Substitutions in a minibinder against a bacterial pyrophosphokinase

A protein surface that mixes greasy side chains with charged ones poses a double problem: a binder has to cover the nonpolar atoms while leaving the polar groups with either water or a partner. The site studied here, on bacterial 2-amino-4-hydroxy-6-hydroxymethyldihydropteridine pyrophosphokinase, presented such a mixture across helices and loops.

Target sequence: MHTVYLSLGSNIGNRKRAMREAIEKIGKEIGPVIRQSSLLETAPWGFESPNMFLNACVCVETDLPPRRLLDATQRIERDMGRLSKSTDGQYHDRIIDIDILLYDAVKVNEPDLQIPHPLMYERDFVMTPLQEVLVEK

Starting design, a 92-residue minibinder: SMQEELRKSLEEIERQIKEILEKNDEDLVDELQLFILKSYFLAKRVNKGRGKEKELKEQIELLKQMQKAINDIEKRVELMKKFAEVFKKSVN

Predicted starting complex, target first:
């Protein structure tokens, strides 16, 4: 059983419903959600969009190893993020984004999987909700 | 008061660093991860609105390097000491 922290973001459609559905799917497919932050509304980061984000973090217990966890988060994103049909490689606003922030105190450095998330310390919209769910020793 | 909060923050950082360095154990990775995260939040709070953006950026960079070197005992000790020095300057 591992403790993992996931960042969630939604910037299109009914954002609150998207967050609720993503957290439900995380609970079913990844493991029990033991803590959930409040929702934080922020401006888009790293691209221009008129759509404001809702951001949150969850603390989840899971038996999934890091690679399988990534596969699960990506599957949830795809299942929820079918807003338009386009060729793969086109960037679109998504109903939900799920990023892995931390997986216990484990370090993973693979081309498509880096834990801790390499940009987390630069993103207030990640770190603020993370503070709400982080377990202190 | 703001000055008392800054002083307590510096004392807290120095105390945590001292405790970690005295143990200096391979099994401290979880404690170090928590220290890095707590120090990030403290640095953001202490430097907010005080014109210390350059110092804050330097502190965050040191915490990122500490995270990357979390399994390298000698390097993380060096980075922790450097972080304490930079943090102390930003409080003053």
């Amino acid at each position: 059983m591992h403790t993992v922290y996931l960042s969630l973001g939604s910037n299109i459609g009914n954002r609150k419903r998207a967050m609720r559905e993503a957290i439900e799917k995380i609970g079913k497919e990844i493991g029990p959600v033991i803590r959930q932050s409040s929702l934080l509304e922020t401006a888009p980061w790293g691209f221009e969009s008129p759509n404001m984000f809702l951001n949150a973090c969850v603390c989840v217990e899971t038996d999934l190893p890091p690679r399988r966890l990534l596969d699960a988060t990506q599957r949830i994103e795809r299942d929820m993020g079918r807003l338009s049909k386009s060729t793969d490689g086109q960037y679109h606003d998504r109903i939900i984004d799920i990023d892995i922030l931390l997986y216990d105190a484990v370090k993973v450095n693979e081309p498509d999987l880096q834990i801790p998330h390499p940009l987390m310390y630069e993103r207030d919209f990640v770190m603020t909700p993370l503070q709400e769910v982080l377990v202190e020793k | 008061s703001m000055q008392e909060e800054l002083r307590k923050s510096l004392e807290e950082i120095e105390r945590q660093i001292k405790e970690i360095l005295e143990k200096n154990d391979e099994d401290l990775v979880d404690e170090l991860q928590l220290f890095i995260l707590k120090s990030y939040f403290l640095a953001k709070r202490v430097n907010k609105g005080r014109g210390k953006e350059k110092e804050l950026k330097e502190q965050i960079e040191l915490l990122k390097q500490m995270q990357k070197a979390i399994n390298d005992i000698e390097k993380r000790v060096e980075l922790m000491k450097k972080f304490a020095e930079v943090f102390k300057k930003s409080v003053n």

The binder met the target with its second and third helices. Each variant made one substitution in the best design so far and was compared with it. All structures and effects on binding came from computational prediction, and none was measured.

1. I60F replaced an isoleucine in binder helix 3 that only grazed target Tyr121. Predicted affinity increased greatly, and the variant became the best design so far. Phe60 packed against Tyr121 and the binder shifted: its Glu31 and Leu34 met target Ala105 and its Lys38 met target Leu134, while its Tyr40 left target Tyr121 and Met127 and its Leu34 left target Glu136. The larger ring probably filled space beside the tyrosine, although the new pose may also have contributed.

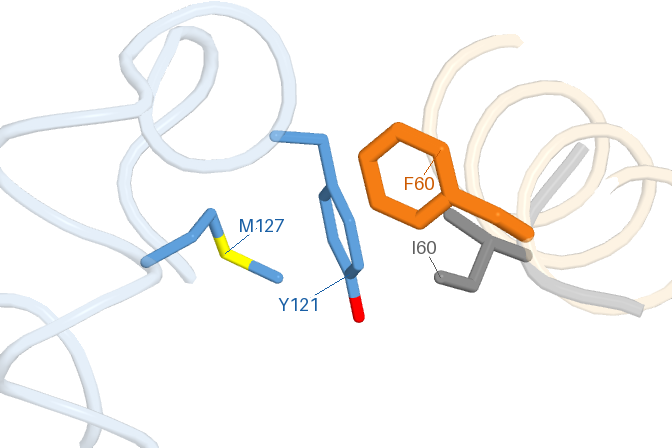
I60F near target Tyr121 and Met127, with the old binder laid onto the new pose, the old side chain in gray, the new one in orange and target residues in blue. Throughout, dashed lines are the polar contacts of just the one model drawn; a bond that most other predictions lack is treated as absent in the text.

2. Q67M exchanged a helix 3 glutamine, which rested on target Tyr121, for a nonpolar residue of similar length. Predicted affinity was about the same, so Gln67 stayed. Met67 lay against target Pro116 as well as Tyr121, but this extra packing apparently added little.

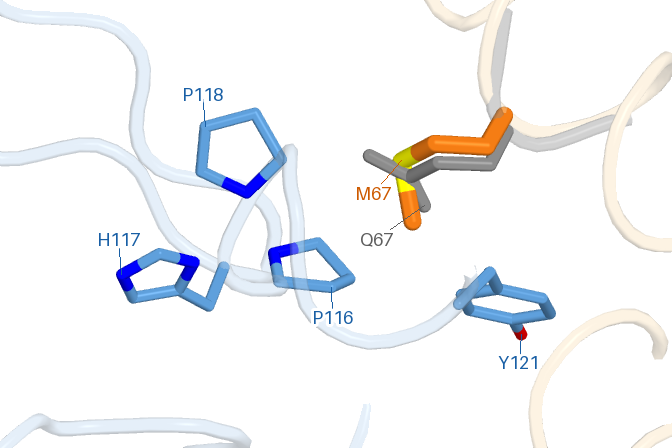
Q67M with target Pro116, His117, Pro118 and Tyr121.

3. L37I moved the branch point of a helix 2 side chain that packed against target Tyr121 and Leu134. Predicted affinity decreased sharply, and the substitution was dropped. No reliable pose emerged, so the new contacts were unknown. Because leucine and isoleucine are equal in size and similarly hydrophobic, the result suggested that shape mattered here.

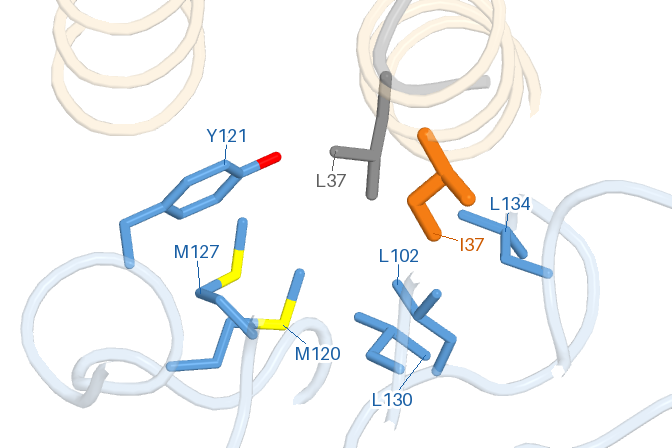
L37I laid onto the earlier design's pose, with target Leu102, Met120, Tyr121, Met127, Leu130 and Leu134.

4. F41N put a small amide in place of a helix 2 ring that touched target Met127, Leu130, Gln131, Leu134 and Val135. The variant had much lower predicted affinity, and Phe41 was kept. The binder could not be placed with confidence. Asparagine was probably too short and too polar to cover this largely hydrophobic patch.

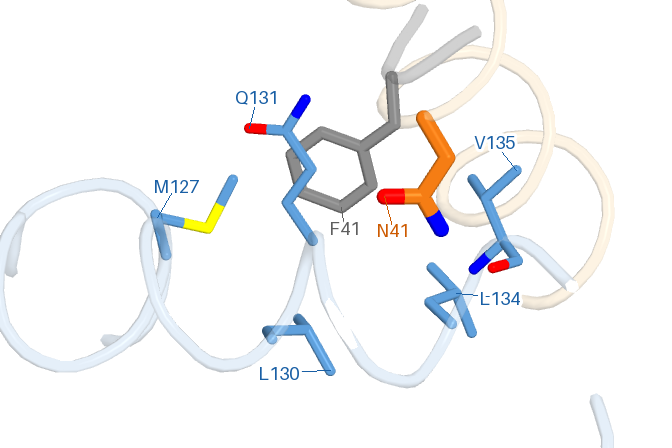
F41N laid onto the earlier design's pose, with target Met127, Leu130, Gln131, Leu134 and Val135.

5. L37F enlarged the binder leucine that lay against target Tyr121 and Leu134. Predicted affinity was far lower, and leucine remained. Phe37 kept both partners and also reached target Leu102, Met120, Met127 and Leu130, and binder Phe60 gained contact with Met127. However, binder Phe41 lost target Leu130 and Val135, and binder Lys64 lost its salt bridge to target Glu122. The ring seemed to make its contacts at the expense of the surrounding fit.

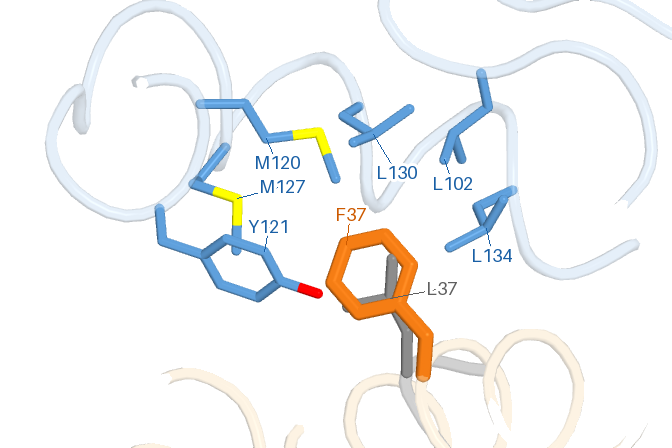
L37F among target Leu102, Met120, Tyr121, Met127, Leu130 and Leu134.

6. D30N removed the charge from a helix 2 aspartate in marginal contact with target Ala105 and Lys107. Predicted affinity increased, making this the best design so far, with both I60F and D30N. Asn30 was no more engaged than the aspartate, but hydrogen bonds appeared from binder Gln67 to the backbone of target Pro116 and from binder Asn71 to target Lys107. A neutral amide may have been easier to shield from water, though the residue's own contacts did not explain the gain.

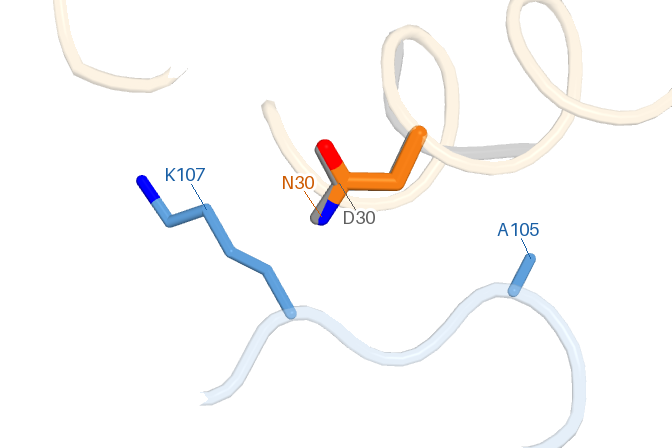
D30N beside target Ala105 and Lys107.

7. K44Y placed an aromatic ring in helix 2, where lysine had brushed target Gln131. Predicted affinity was essentially unchanged, and the variant was not carried forward. Tyr44 made the same faint contact, probably too peripheral to matter. The hydrogen bond from binder Gln67 to target Pro116 disappeared without evident cost.

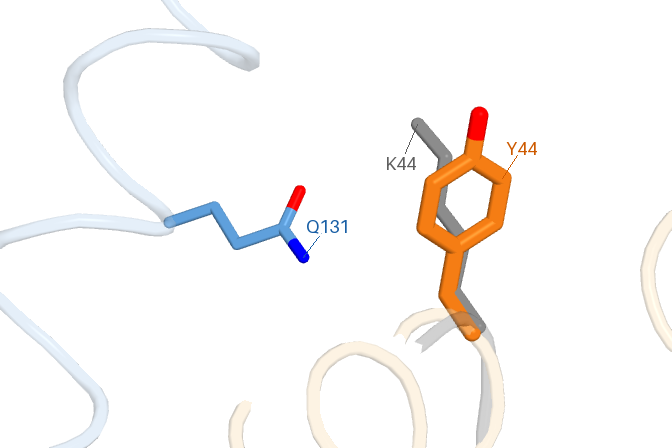
K44Y beside target Gln131.

8. L37G removed the binder side chain that contacted target Tyr121 and Leu134. A large decrease in predicted affinity followed, and Leu37 was again retained. The variant had no dependable pose. Glycine offers no side-chain packing and tends to destabilize helices; together with the isoleucine and phenylalanine results, this pointed to a need for both the size and the shape of leucine.

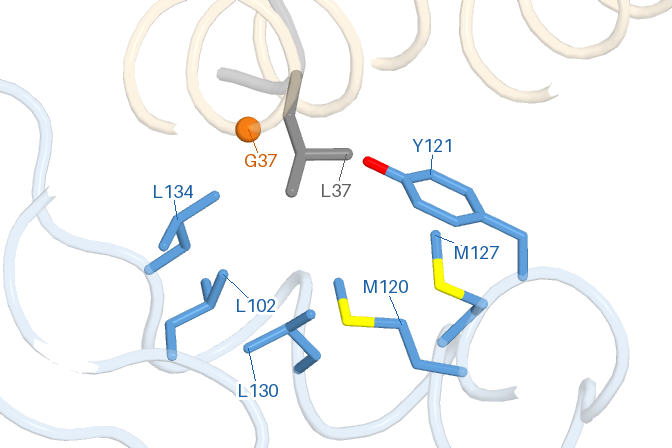
L37G laid onto the earlier design's pose, with target Leu102, Met120, Tyr121, Met127, Leu130 and Leu134.

9. K44G stripped away the helix 2 lysine side chain that skimmed target Gln131. Predicted affinity held steady, leaving the best design so far as it was. Gly44 had no persistent target contact, and binder Gln67 lost its bond to target Pro116. With lysine, tyrosine and glycine faring alike, this side chain appeared to contribute little.

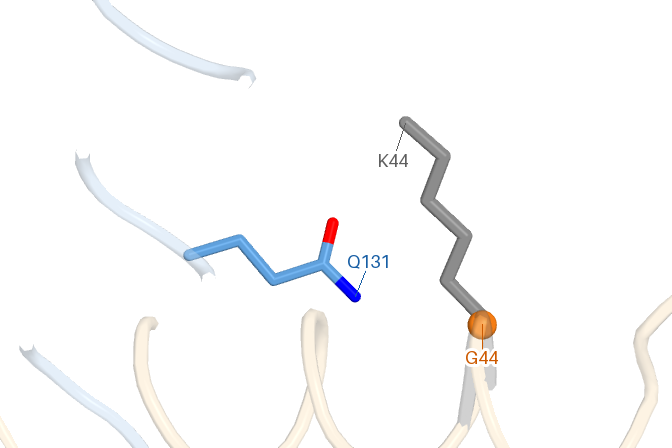
K44G beside target Gln131.

10. F35L reduced the size of a helix 2 residue that had no regular contact with the target. There was no clear change in predicted affinity, so Phe35 stayed. Leu35 was likewise unengaged, which probably explained the tolerance. Elsewhere, binder Arg45 gained a hydrogen bond to the backbone of target Glu136, while binder Gln67 lost its bond to target Pro116.

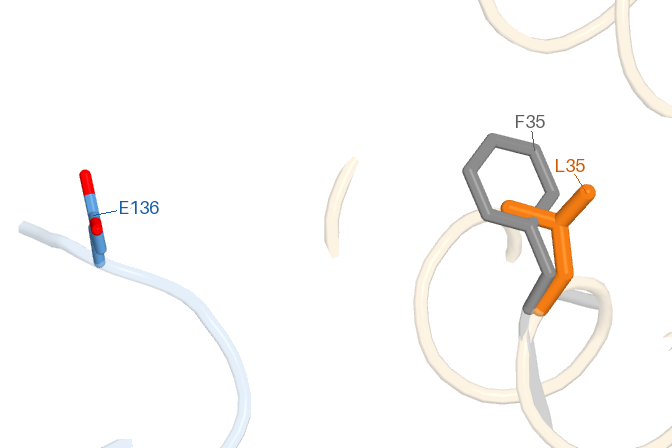
F35L with target Glu136.

11. E31D shortened a helix 2 glutamate that leaned on target Ala105, preserving its charge. Predicted affinity decreased steeply, and glutamate was kept. The binder's placement was too uncertain to assign contacts. Aspartate may have been too short to reach the alanine, or its weaker preference for helices may have unsettled this stretch.

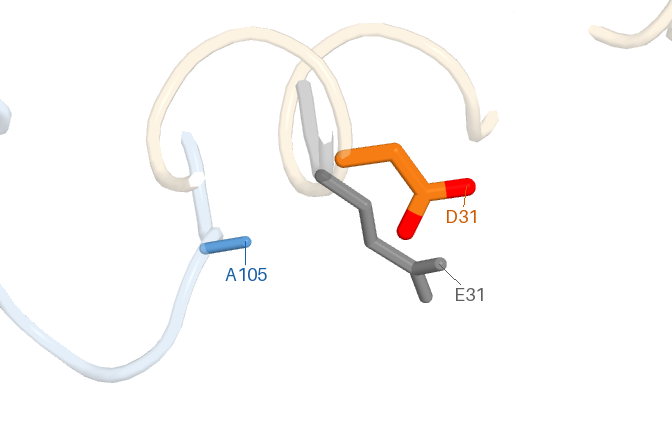
E31D laid onto the earlier design's pose, with target Ala105.

12. L63M swapped a helix 3 leucine lying against target Tyr121 for a more flexible hydrophobic residue. The variant had similar predicted affinity and was not adopted. Met63 packed against the same tyrosine, and the bond from binder Gln67 to target Pro116 was absent. Either nonpolar side chain seemed adequate here.

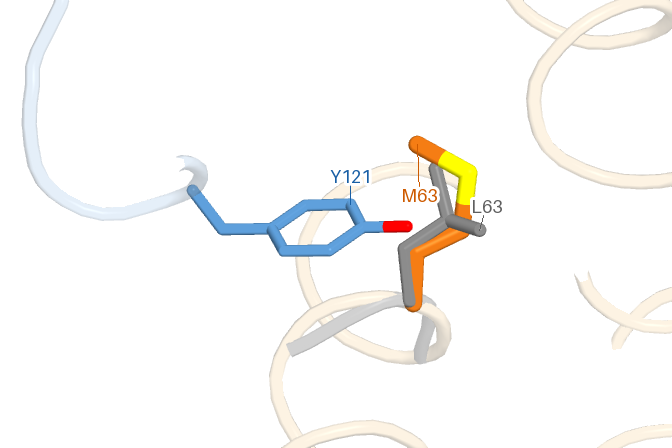
L63M beside target Tyr121.

13. Q67W introduced a bulky indole in helix 3, where glutamine hydrogen-bonded to the backbone of target Pro116 and packed against target Pro118 and Tyr121. Predicted affinity was much lower, and Gln67 remained. No trustworthy pose was obtained. Crowding was a likelier cause than loss of the amide, since the slimmer methionine had been tolerated before D30N was added.

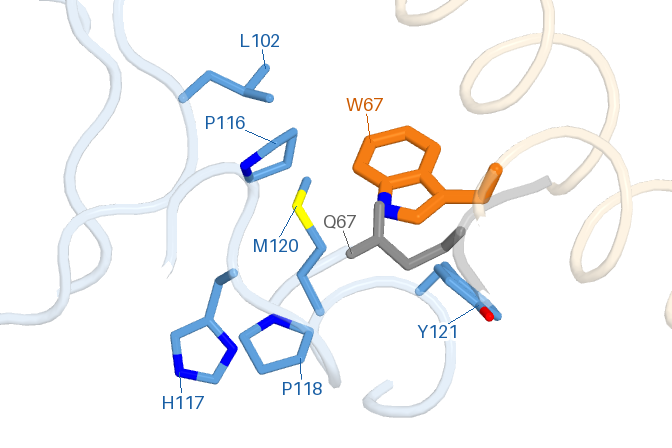
Q67W with target Leu102, Pro116, His117, Pro118, Met120 and Tyr121.

14. F60Y added a hydroxyl to the helix 3 ring that rested on target Tyr121. Predicted affinity stayed about level, and phenylalanine was retained. Tyr60 preserved the packing and formed a hydrogen bond to the Tyr121 backbone, while binder Gln67 lost its bond to target Pro116. The ring probably supplied the benefit at this position, with the new bond perhaps only repaying the cost of taking the hydroxyl out of water.

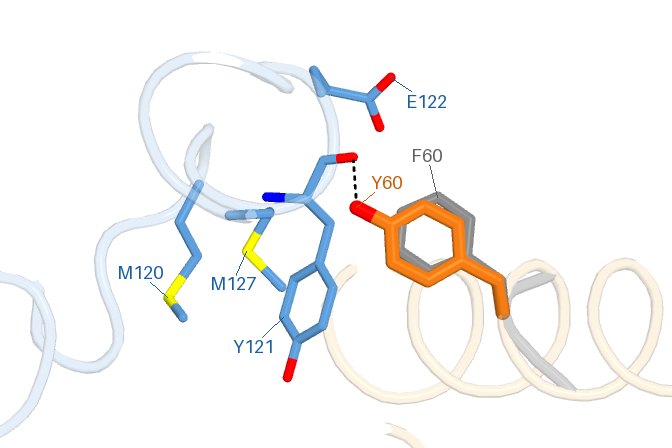
F60Y with target Met120, Tyr121, Glu122 and Met127.

15. N71E put a negative charge on a binder loop residue that hydrogen-bonded to target Lys107. This left predicted affinity about the same, and Asn71 stayed. Glu71 formed a salt bridge with Lys107 and a hydrogen bond to target Asn109, but the bonds from binder Gln67 to target Pro116 and from the backbone of binder Ile70 to Lys107 were lost. One set of polar contacts seemed to have been traded for another of similar worth.

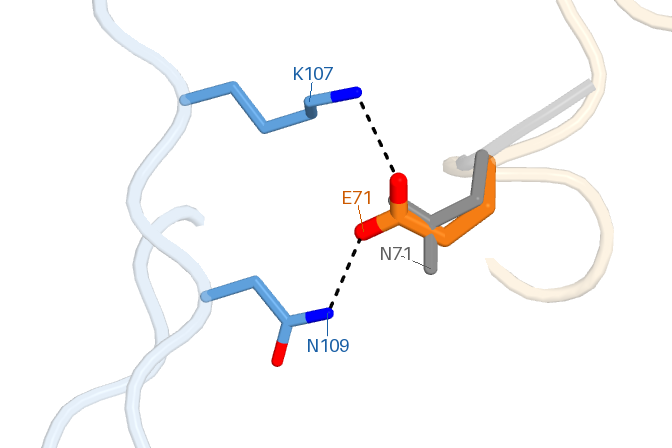
N71E with target Lys107 and Asn109.

16. F35N brought a polar amide to the helix 2 position where phenylalanine had no lasting target contact. Predicted affinity was comparable, and the substitution was set aside. Asn35 also found no steady partner. Binder Phe41 gained a backbone hydrogen bond to target Gln131, and binder Gln67 lost its bond to target Pro116. As with leucine, the result suggested a position outside the working interface.

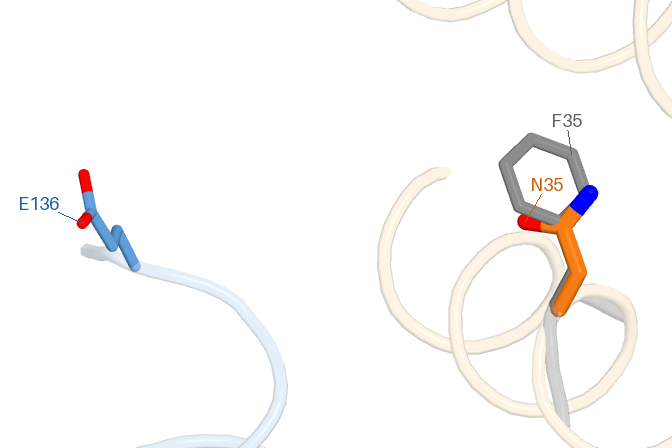
F35N with target Glu136.

17. I70Y enlarged a binder loop residue that packed against target Lys107 and hydrogen-bonded to it through the backbone. Predicted affinity showed no appreciable change, so Ile70 was kept. Tyr70 preserved those contacts, packed against target Asn109 and Gln114, and bonded to the backbones of target Val108 and Ile115. The loss of the bonds from binder Gln67 to target Pro116 and from binder Asn71 to target Lys107 may have offset these additions.

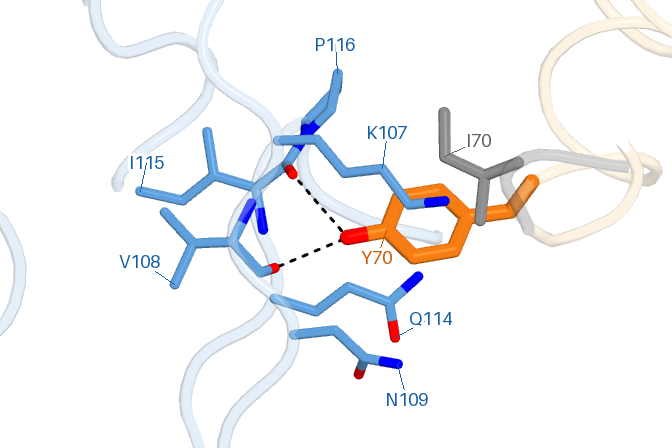
I70Y with target Lys107, Val108, Asn109, Gln114, Ile115 and Pro116.

The best design overall was variant 6, carrying I60F and D30N. Its predicted affinity was far higher than that of the starting design, and its interface was modelled with confidence.

Final sequence: SMQEELRKSLEEIERQIKEILEKNDEDLVNELQLFILKSYFLAKRVNKGRGKEKELKEQFELLKQMQKAINDIEKRVELMKKFAEVFKKSVN

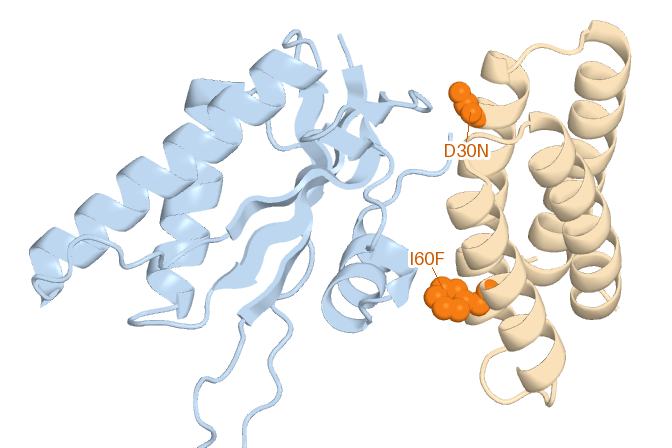
The final complex, with the target in pale blue, the binder in pale orange and the side chains introduced by I60F and D30N as orange spheres.

The predictions favored a binder that surrounded target Tyr121 and covered the hydrophobic patch at target Met127, Leu130 and Leu134. On the binder, this meant an aromatic ring at position 60, leucine at 37 and phenylalanine at 41, supported by leucine or methionine at 63 and a slender glutamine or methionine at 67. Near target Ala105, they favored glutamate at binder position 31 and neutral asparagine at 30. Salt bridges from binder Glu26 to target Lys107 and from binder Lys64 to target Glu122 accompanied this core, although neither was tested directly.

The substitutions to avoid, by these predictions, were those that reshaped, enlarged or removed binder Leu37, made Phe41 small and polar, shortened Glu31, or put tryptophan at 67. Binder positions 35 and 44 accepted very different side chains, and extra polar contacts from 60, 70 or 71 brought no clear gain. Higher predicted affinity appeared to depend more on the fit of the central side chains than on adding contacts.